Biochemist: How does a minibinder grip a patch where acidic side chains surround exposed aromatic rings? That is the problem posed by this DUF4325 domain-containing protein from Hahella.

The target sequence is: MNEIQPLNIAPEHNIDCQPMLYTLKGEFEKTVLLMRFSGTYGYGCKGNTDARYMTAMTHASIAFADPDALVFDFSKLTYEWGDAMAGVIAAGCERELETLVIAGEMAQEGLISLVDSEMMMEPSEVVFISLESANERLKHLLGAC

The starting binder is: NRKLNRVAYLTNFVEKKLENGESLDPEVYHEFFYEAAELIYDILYDPDLPISDEAFDLYYQIIDVLEEEEFDEDSVVEVYELQKQLVEVLEQ

Predicted structure:
């Protein structure tokens, strides 16, 4: 017998999420969705649960904000390994959103390795240490905007 | 080879933990080494890469340790040492 139960869309997890918006000024203004995730990305199965949450929150935020670009702010995130993170970073792919990552000290080495090996991207074009440097890259990616 | 770079990163991650004298939880590192083994499998069975018999032998030794009935902290060290050797062979 099947029983209908409530779905907890935001279960307990070690990751805090703060979606934000800003305008990137240039020849044309562009809206950027800034997804700040903080906390400790878990190992193995715990990391898979974290990735599922982060992906779901990112998709919901993209649907609500309809942005021109996506930036992940991992400056307060601890991430060391787990390939499910590639799915988080790729969350904007169906919408063809330009996507960049800000990495703090506790995530930078692992994210560079992940981007290079699992996503087949040049880390220097995707992973940045500051919002300022990420925005300079976004201006190039979005063309004469 | 980008997958080999990732395997090397994962190997160095364990090396740093061992050098610092950190306790290596066998349950956690069992999952860790299976993630690394998936990358190694993809490298070994890439038809464009010249892979030696020694590389396949080291890989199957790693799998044998991972599949042992008891996977303990000594097993973590054993897999690390085999994987380090395998990375060295693959980088030649």
């Amino acid at each position: 017998m099947n029983e209908i139960q409530p779905l907890n869309i935001a279960p307990e997890h070690n990751i805090d999420c703060q979606p934000m918006l800003y305008t990137l000024k240039g020849e044309f203004e562009k809206t950027v969705l800034l997804m700040r995730f903080s906390g400790t990305y878990g190992y193995g199965c715990k990391g898979n649960t974290d990735a599922r949450y982060m992906t779901a929150m990112t998709h919901a935020s993209i649907a609500f904000a309809d942005p021109d670009a996506l930036v992940f702010d991992f400056s307060k995130l601890t991430y060391e390994w787990g390939d499910a993170m590639a799915g988080v970073i790729a969350a904007g792919c169906e919408r063809e959103l330009e996507t960049l990552v800000i990495a703090g000290e506790m995530a930078q080495e692992g994210l560079i390795s992940l981007v290079d090996s699992e996503m087949m991207m040049e880390p220097s074009e995707v992973v940045f240490i500051s919002l300022e440097s990420a925005n300079e890259r976004l201006k190039h990616l979005l063309g004469a905007c | 080879n980008r997958k080999l770079n990732r395997v090397a990163y994962l190997t160095n991650f364990v090396e740093k933990k061992l050098e610092n004298g950190e306790s290596l939880d066998p349950e956690v590192y069992h999952e860790f080494f299976y993630e690394a083994a998936e990358l190694i499998y993809d490298i070994l069975y890439d038809p464009d890469l010249p892979i030696s018999d020694e590389a396949f032998d080291l890989y199957y030794q790693i799998i044998d340790v991972l599949e042992e009935e008891e996977f303990d902290e000594d097993s973590v060290v054993e897999v690390y040492e085999l994987q380090k050797q395998l990375v060295e062979v693959l980088e030649q």

Structural biologist: It presents its first two helices to the patch. The structures and binding effects here are a prediction model's presumably reasonable guesses, not measurements.

Biochemist: The first round is R6S, in helix 1. The binder's R6 hydrogen-bonds to target Y79, S113 and the G110 backbone, and lies against L114 and S117. What outcome is expected?

Structural biologist: Binding is predicted to diminish, so the start remains the parent sequence. No reliable pose emerges; serine is presumably too short to span those partners.

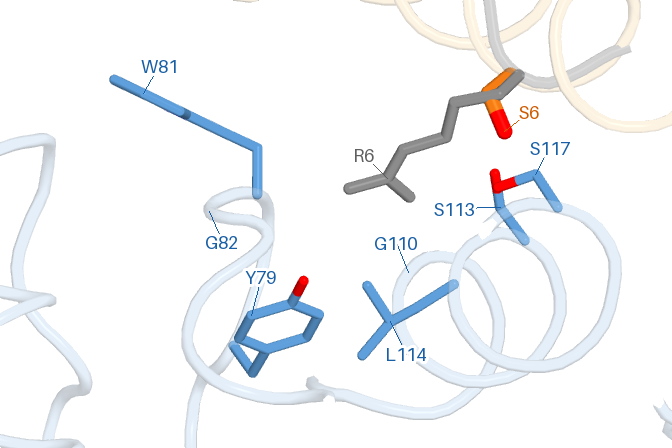
R6S overlaid on the parent's pose near target Y79 and S113, with the old side chain gray, the new orange and target residues blue. Dashes in these pictures mark polar contacts in a single prediction; the text follows the consensus of the predictions, so the two can differ.

Biochemist: Also in helix 1, R2 forms a salt bridge with target D116 and contacts M120, including a backbone hydrogen bond. Could R2M weaken the interaction?

Structural biologist: Unlikely; predicted binding strengthens greatly, and M2 is kept. Methionine only rests against D116, so the contacts don't explain the gain.

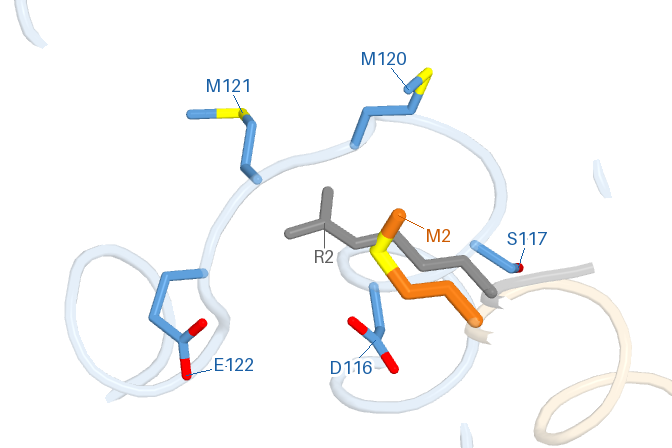
R2M near target D116 and M120.

Biochemist: Next come M2A, E35Q and E38D. M2 touches target D116. In helix 2, E35 hydrogen-bonds to the target's G82 and D83 backbone, and both glutamates sit near D83's negative charge. Is binding expected to rise or fall?

Structural biologist: Rise, most likely, and all three are kept. A2 touches D116 and S117, Q35 hydrogen-bonds to W81, and D38 has no lasting contact. The binder's R6 loses its Y79 and G110 bonds but pairs with D83. Reduced repulsion may help, though no single substitution can be credited.

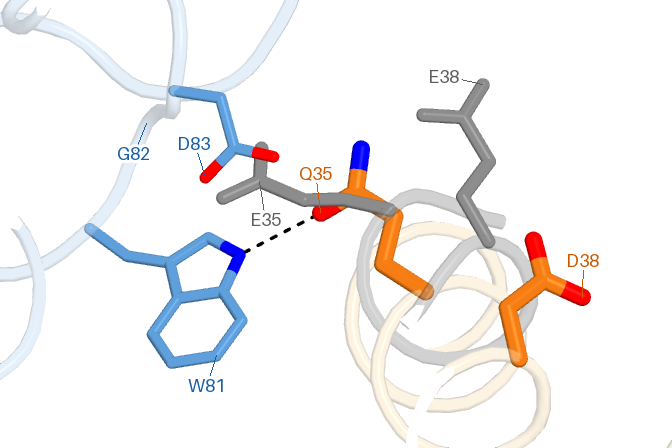
E35Q and E38D near target W81 and D83.

Biochemist: Now Y9E, K16R and L39V. In helix 1, Y9 hydrogen-bonds to the target's E80 backbone and contacts W81, E109, G110 and S113. K16 grazes E109, and L39 grazes S117 and E118. Any binding penalty?

Structural biologist: Yes, a large predicted penalty, with no dependable pose. Replacing a ring with an acid between target glutamates is my suspect, but it isn't isolated.

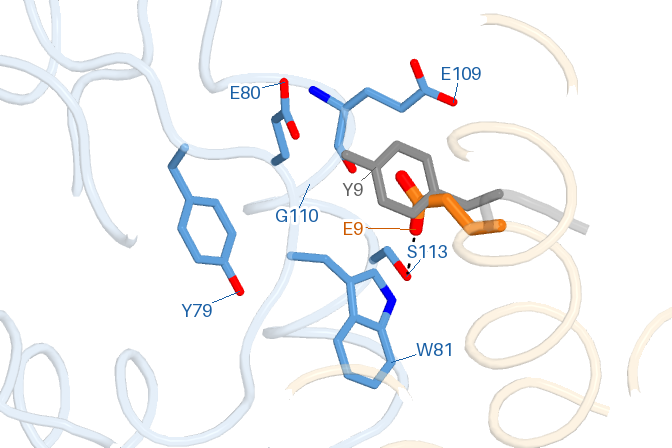
Y9E near target E80 and E109.

Biochemist: R6 now forms salt bridges with target D83 and E118, hydrogen-bonds to S113, and lies against W81, L114 and S117. Any benefit from R6N?

Structural biologist: None. It's a major predicted liability, and the pose is uncertain. Asparagine probably lacks the reach and charge to engage those acids.

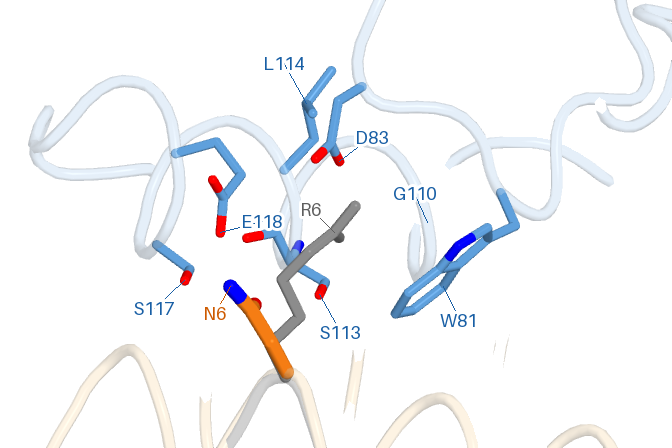
R6N overlaid on the parent's pose near target D83 and E118.

Biochemist: What is expected from A2R, Y9R and F32A? A2 touches target D116 and S117, Y9 lies between E80 and E109, and helix 2's F32 rests on Y43 and W81.

Structural biologist: Much weaker predicted binding, with no convincing pose. Losing two rings may cost more than added positive charge repays, though the effects can't be separated.

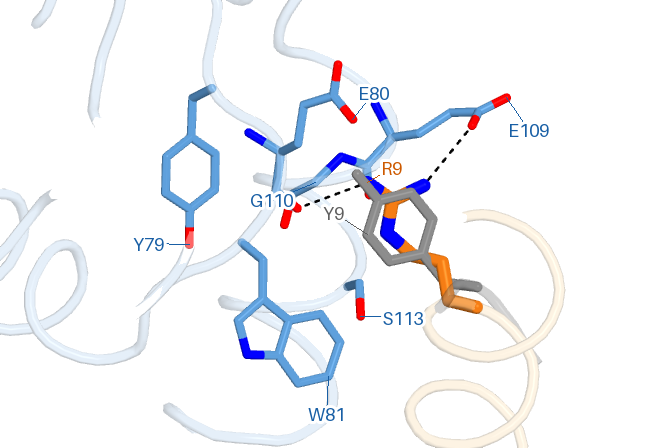
Y9R near target E80, W81 and E109.

Biochemist: In helix 2, E31 only brushes target G44. Could E31D weaken the interaction?

Structural biologist: Yes, it is predicted to weaken it greatly. D31 brushes C45 and W81 instead, which hardly explains the loss. Aspartate's poorer helix propensity might contribute.

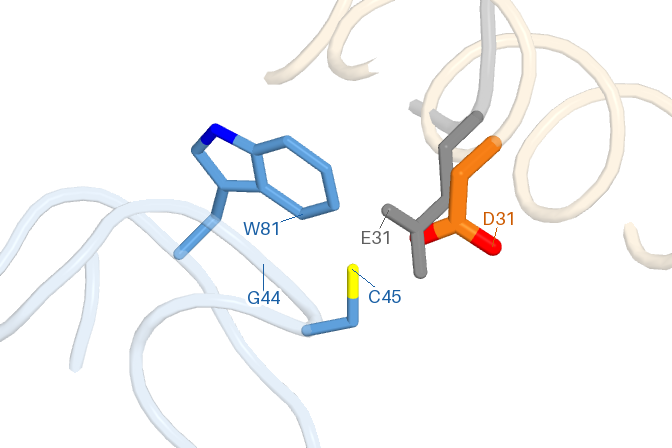
E31D near target G44, C45 and W81.

Biochemist: R6 bridges target D83 and E118. Relative to the parent sequence, would R6K, also positive, be expected to raise or lower binding?

Structural biologist: Lower it sharply, most likely. K6 touches only S117, and both salt bridges vanish. Arginine's broad guanidinium group, with its several hydrogen-bond donors, seems to matter beyond its charge.

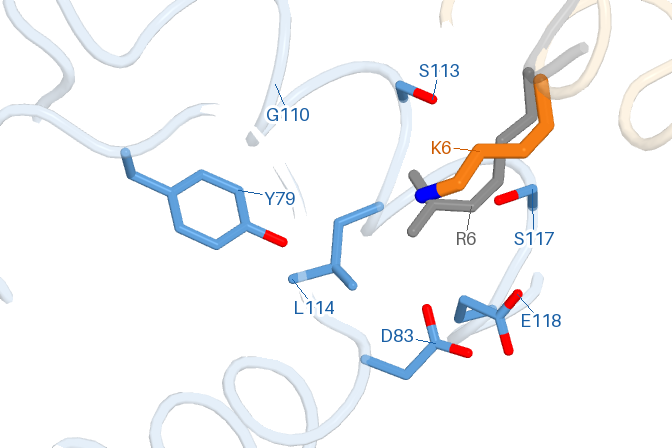
R6K near target D83, S117 and E118.

Biochemist: In helix 1, F13 leans on target E80 and W81. Any penalty from F13L?

Structural biologist: None; it's a predicted bonus, and L13 is carried forward. Leucine touches only E80. It may fit more easily or favor the helix, but the contacts alone give no reason.

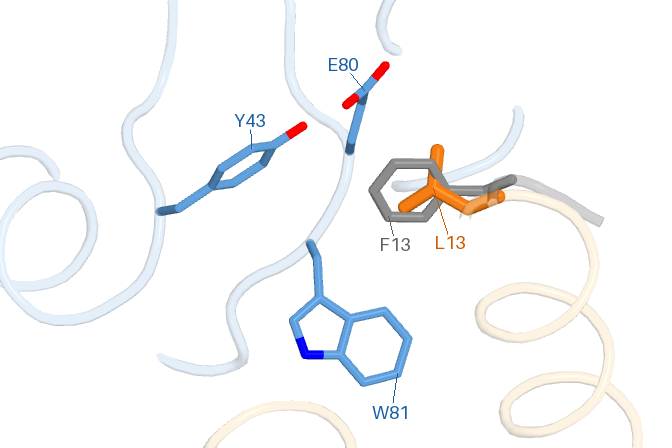
F13L near target E80 and W81.

Biochemist: F32 rests on target Y43 and W81. Any benefit from F32M?

Structural biologist: Yes, a predicted benefit, so M32 joins the parent sequence. It keeps both partners, although the binder's K17 loses a hydrogen bond to Y43. Flexible methionine may settle against the rings more comfortably.

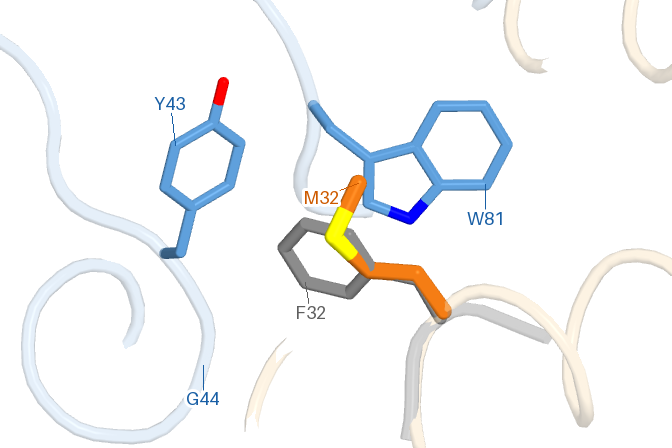
F32M near target Y43 and W81.

Biochemist: Q35 hydrogen-bonds to target W81. What should Q35D do?

Structural biologist: Leave predicted binding about unchanged, and Q35 stays. Aspartate keeps the bond and nestles against W81, so either side chain seems an adequate acceptor. That also cautions against crediting the earlier gain to charge removal here.

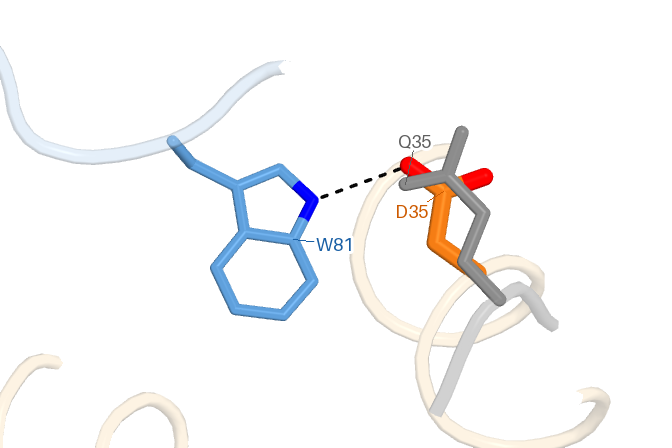
Q35D beside target W81.

Biochemist: With L13 and M32 in place, R6 still pairs with target D83 and E118. Could R6N weaken the interaction in this parent sequence?

Structural biologist: Yes, it is again expected to weaken it greatly. This time N6 is modelled hydrogen-bonding to W81, S113 and S117, but the salt bridges are gone and the binder's Y9 loses E80 and S113. Neutral hydrogen bonds apparently cannot compensate.

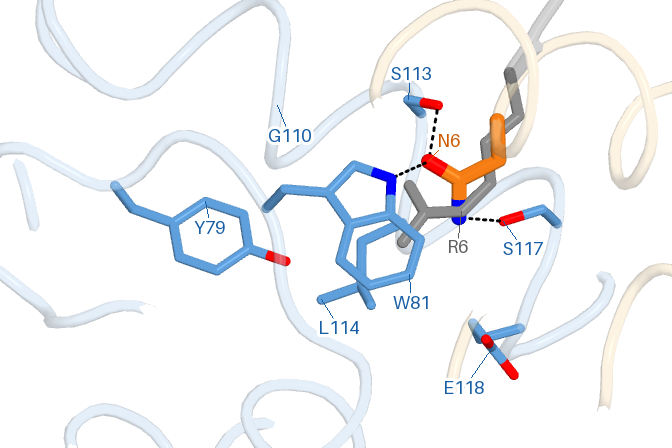
R6N near target W81, S113 and S117.

Biochemist: Take L13N, E31R and L39A. L13 touches target E80, E31 skims G44, and L39 skims S117 and E118. Does predicted binding go up or down?

Structural biologist: Far down, most likely, and no trustworthy pose appears. Trimming two leucines might destabilize the binder, but the charge reversal could also be responsible.

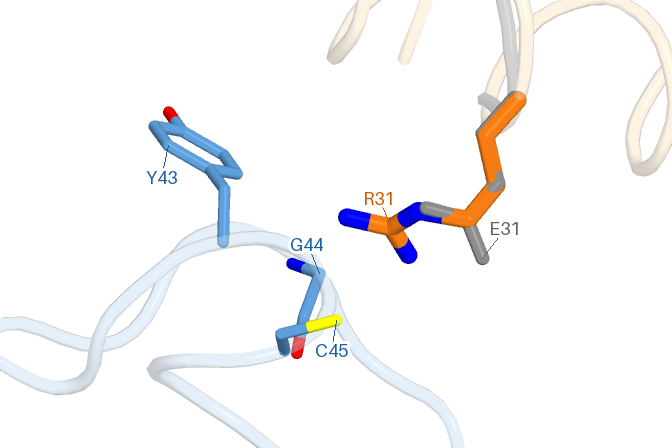
E31R overlaid on the parent's pose near target Y43, G44 and C45.

Biochemist: Any penalty from A2E, R6Y and M32D? A2 sits by target D116, R6 bridges D83 and E118, and M32 covers Y43 and W81.

Structural biologist: Yes, a heavy predicted penalty, with the pose unresolved. Each could hurt: E2 would face an acid, Y6 cannot form salt bridges, and D32 puts charge where a nonpolar group sat.

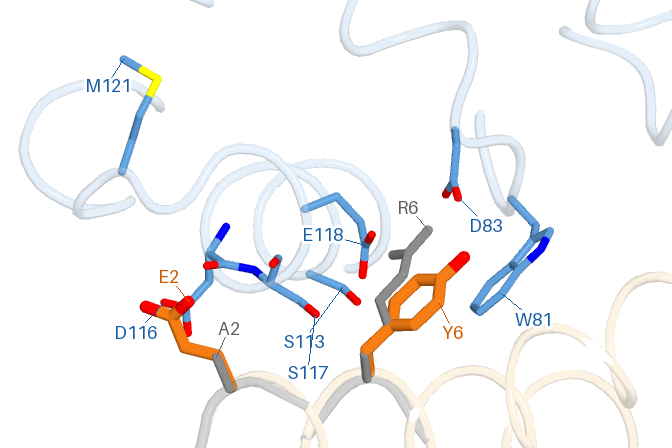
R6Y and A2E overlaid on the parent's pose near target D83, D116 and E118.

Biochemist: Y9 bonds to the target's E80 backbone and spans W81, E109, G110 and S113. Any benefit from Y9K?

Structural biologist: None. It's a serious predicted liability. K9 gains a salt bridge with E109 and touches E80, but loses the backbone bond and the other contacts; the binder's K17 also loses its E80 salt bridge. Filling this spot seems more valuable than matching its charge.

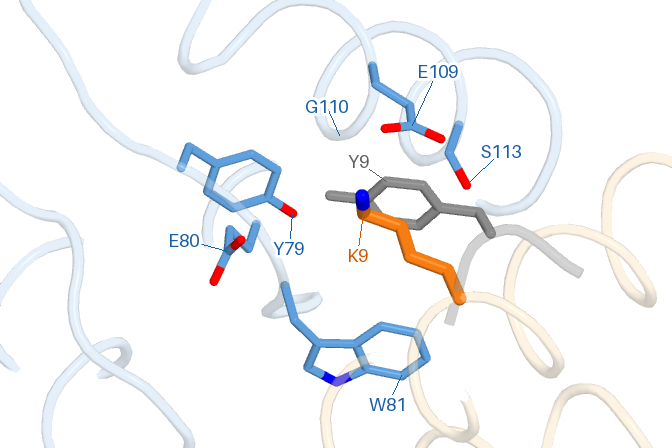
Y9K near target E80 and E109.

Biochemist: What is expected of K3S, Y9Q and V28M? K3 grazes target S117, Y9 stretches from E80 to S113, and helix 2's V28 touches Y43.

Structural biologist: Greatly diminished predicted binding. S3 still grazes S117 and M28 adds K46. Q9 bonds to S113 and the E109 backbone but leaves E80 and W81, while the binder's R6 loses E118. The missing ring is a plausible cause, though not an isolated one.

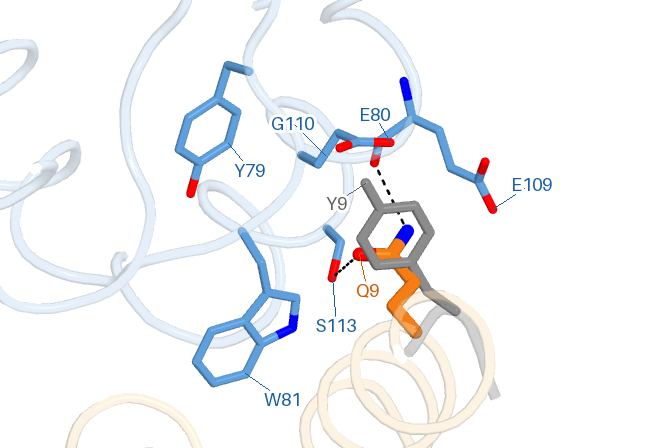
Y9Q near target E109 and S113.

Biochemist: Could Y9H weaken the interaction, given tyrosine's bond to the target's E80 backbone and its contact with W81?

Structural biologist: Yes, it is predicted to weaken it, though less than lysine does. H9 keeps that bond and touches W81, E109, G110 and S113, but no longer rests against E80. A smaller ring seems only a partial replacement.

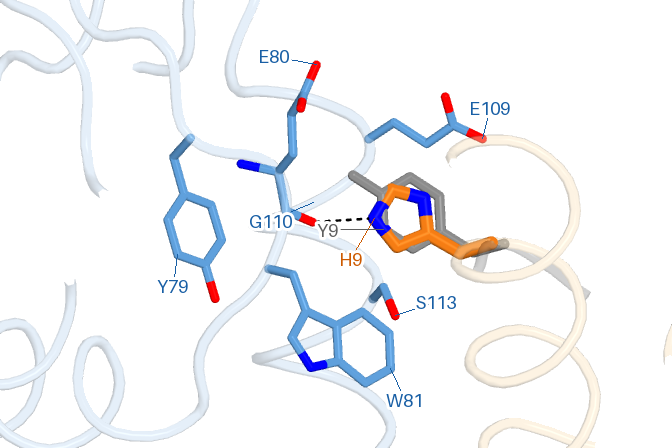
Y9H near target E80, W81 and E109.

Biochemist: Consider A2V, Y9I and V28A. A2 touches target D116 and S117, Y9 bonds to E80 beside W81, and V28 meets Y43. Are these substitutions predicted to raise or lower binding?

Structural biologist: Lower it greatly, most likely. V2 and A28 keep their partners, while I9 retains only W81 and E109. That points toward position 9 without proving it.

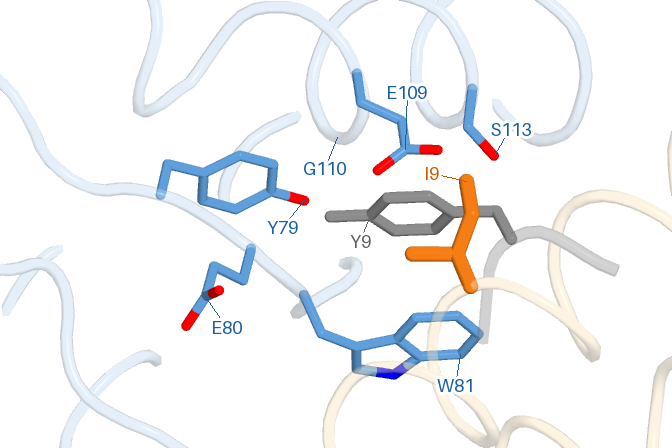
Y9I near target W81 and E109.

Biochemist: Which design comes out best overall?

Structural biologist: The one carrying R2A, F13L, F32M, E35Q and E38D. It has a confidently modelled interface and is predicted to bind far better than the start.

Its sequence is: NAKLNRVAYLTNLVEKKLENGESLDPEVYHEMFYQAADLIYDILYDPDLPISDEAFDLYYQIIDVLEEEEFDEDSVVEVYELQKQLVEVLEQ

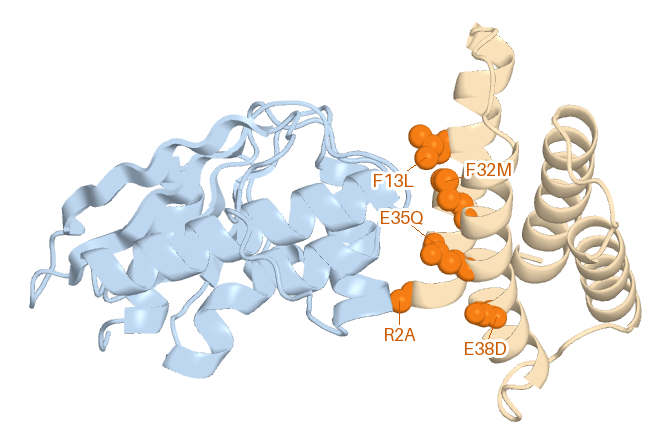
The final complex, with the target pale blue, the binder pale orange and side chains that differ from the start as orange spheres.

Biochemist: So what does this target want from a binder?

Structural biologist: The predictions favor two anchors on helix 1: arginine at 6, reaching target D83 and E118, and tyrosine at 9, bonding to the E80 backbone while covering W81, E109, G110 and S113. Around them they favor methionine or alanine at 2, leucine at 13, methionine at 32 against target Y43 and W81, and a hydrogen-bond acceptor at 35 for W81. The binder's L10, K17 and V28 complete the modelled interface, meeting W81, E80 and Y43 respectively.

They argue against replacing either anchor, even with a similar side chain, and against shortening E31. Nor do they reward positive charge simply because the site is acidic: shape and reach appear to matter as much.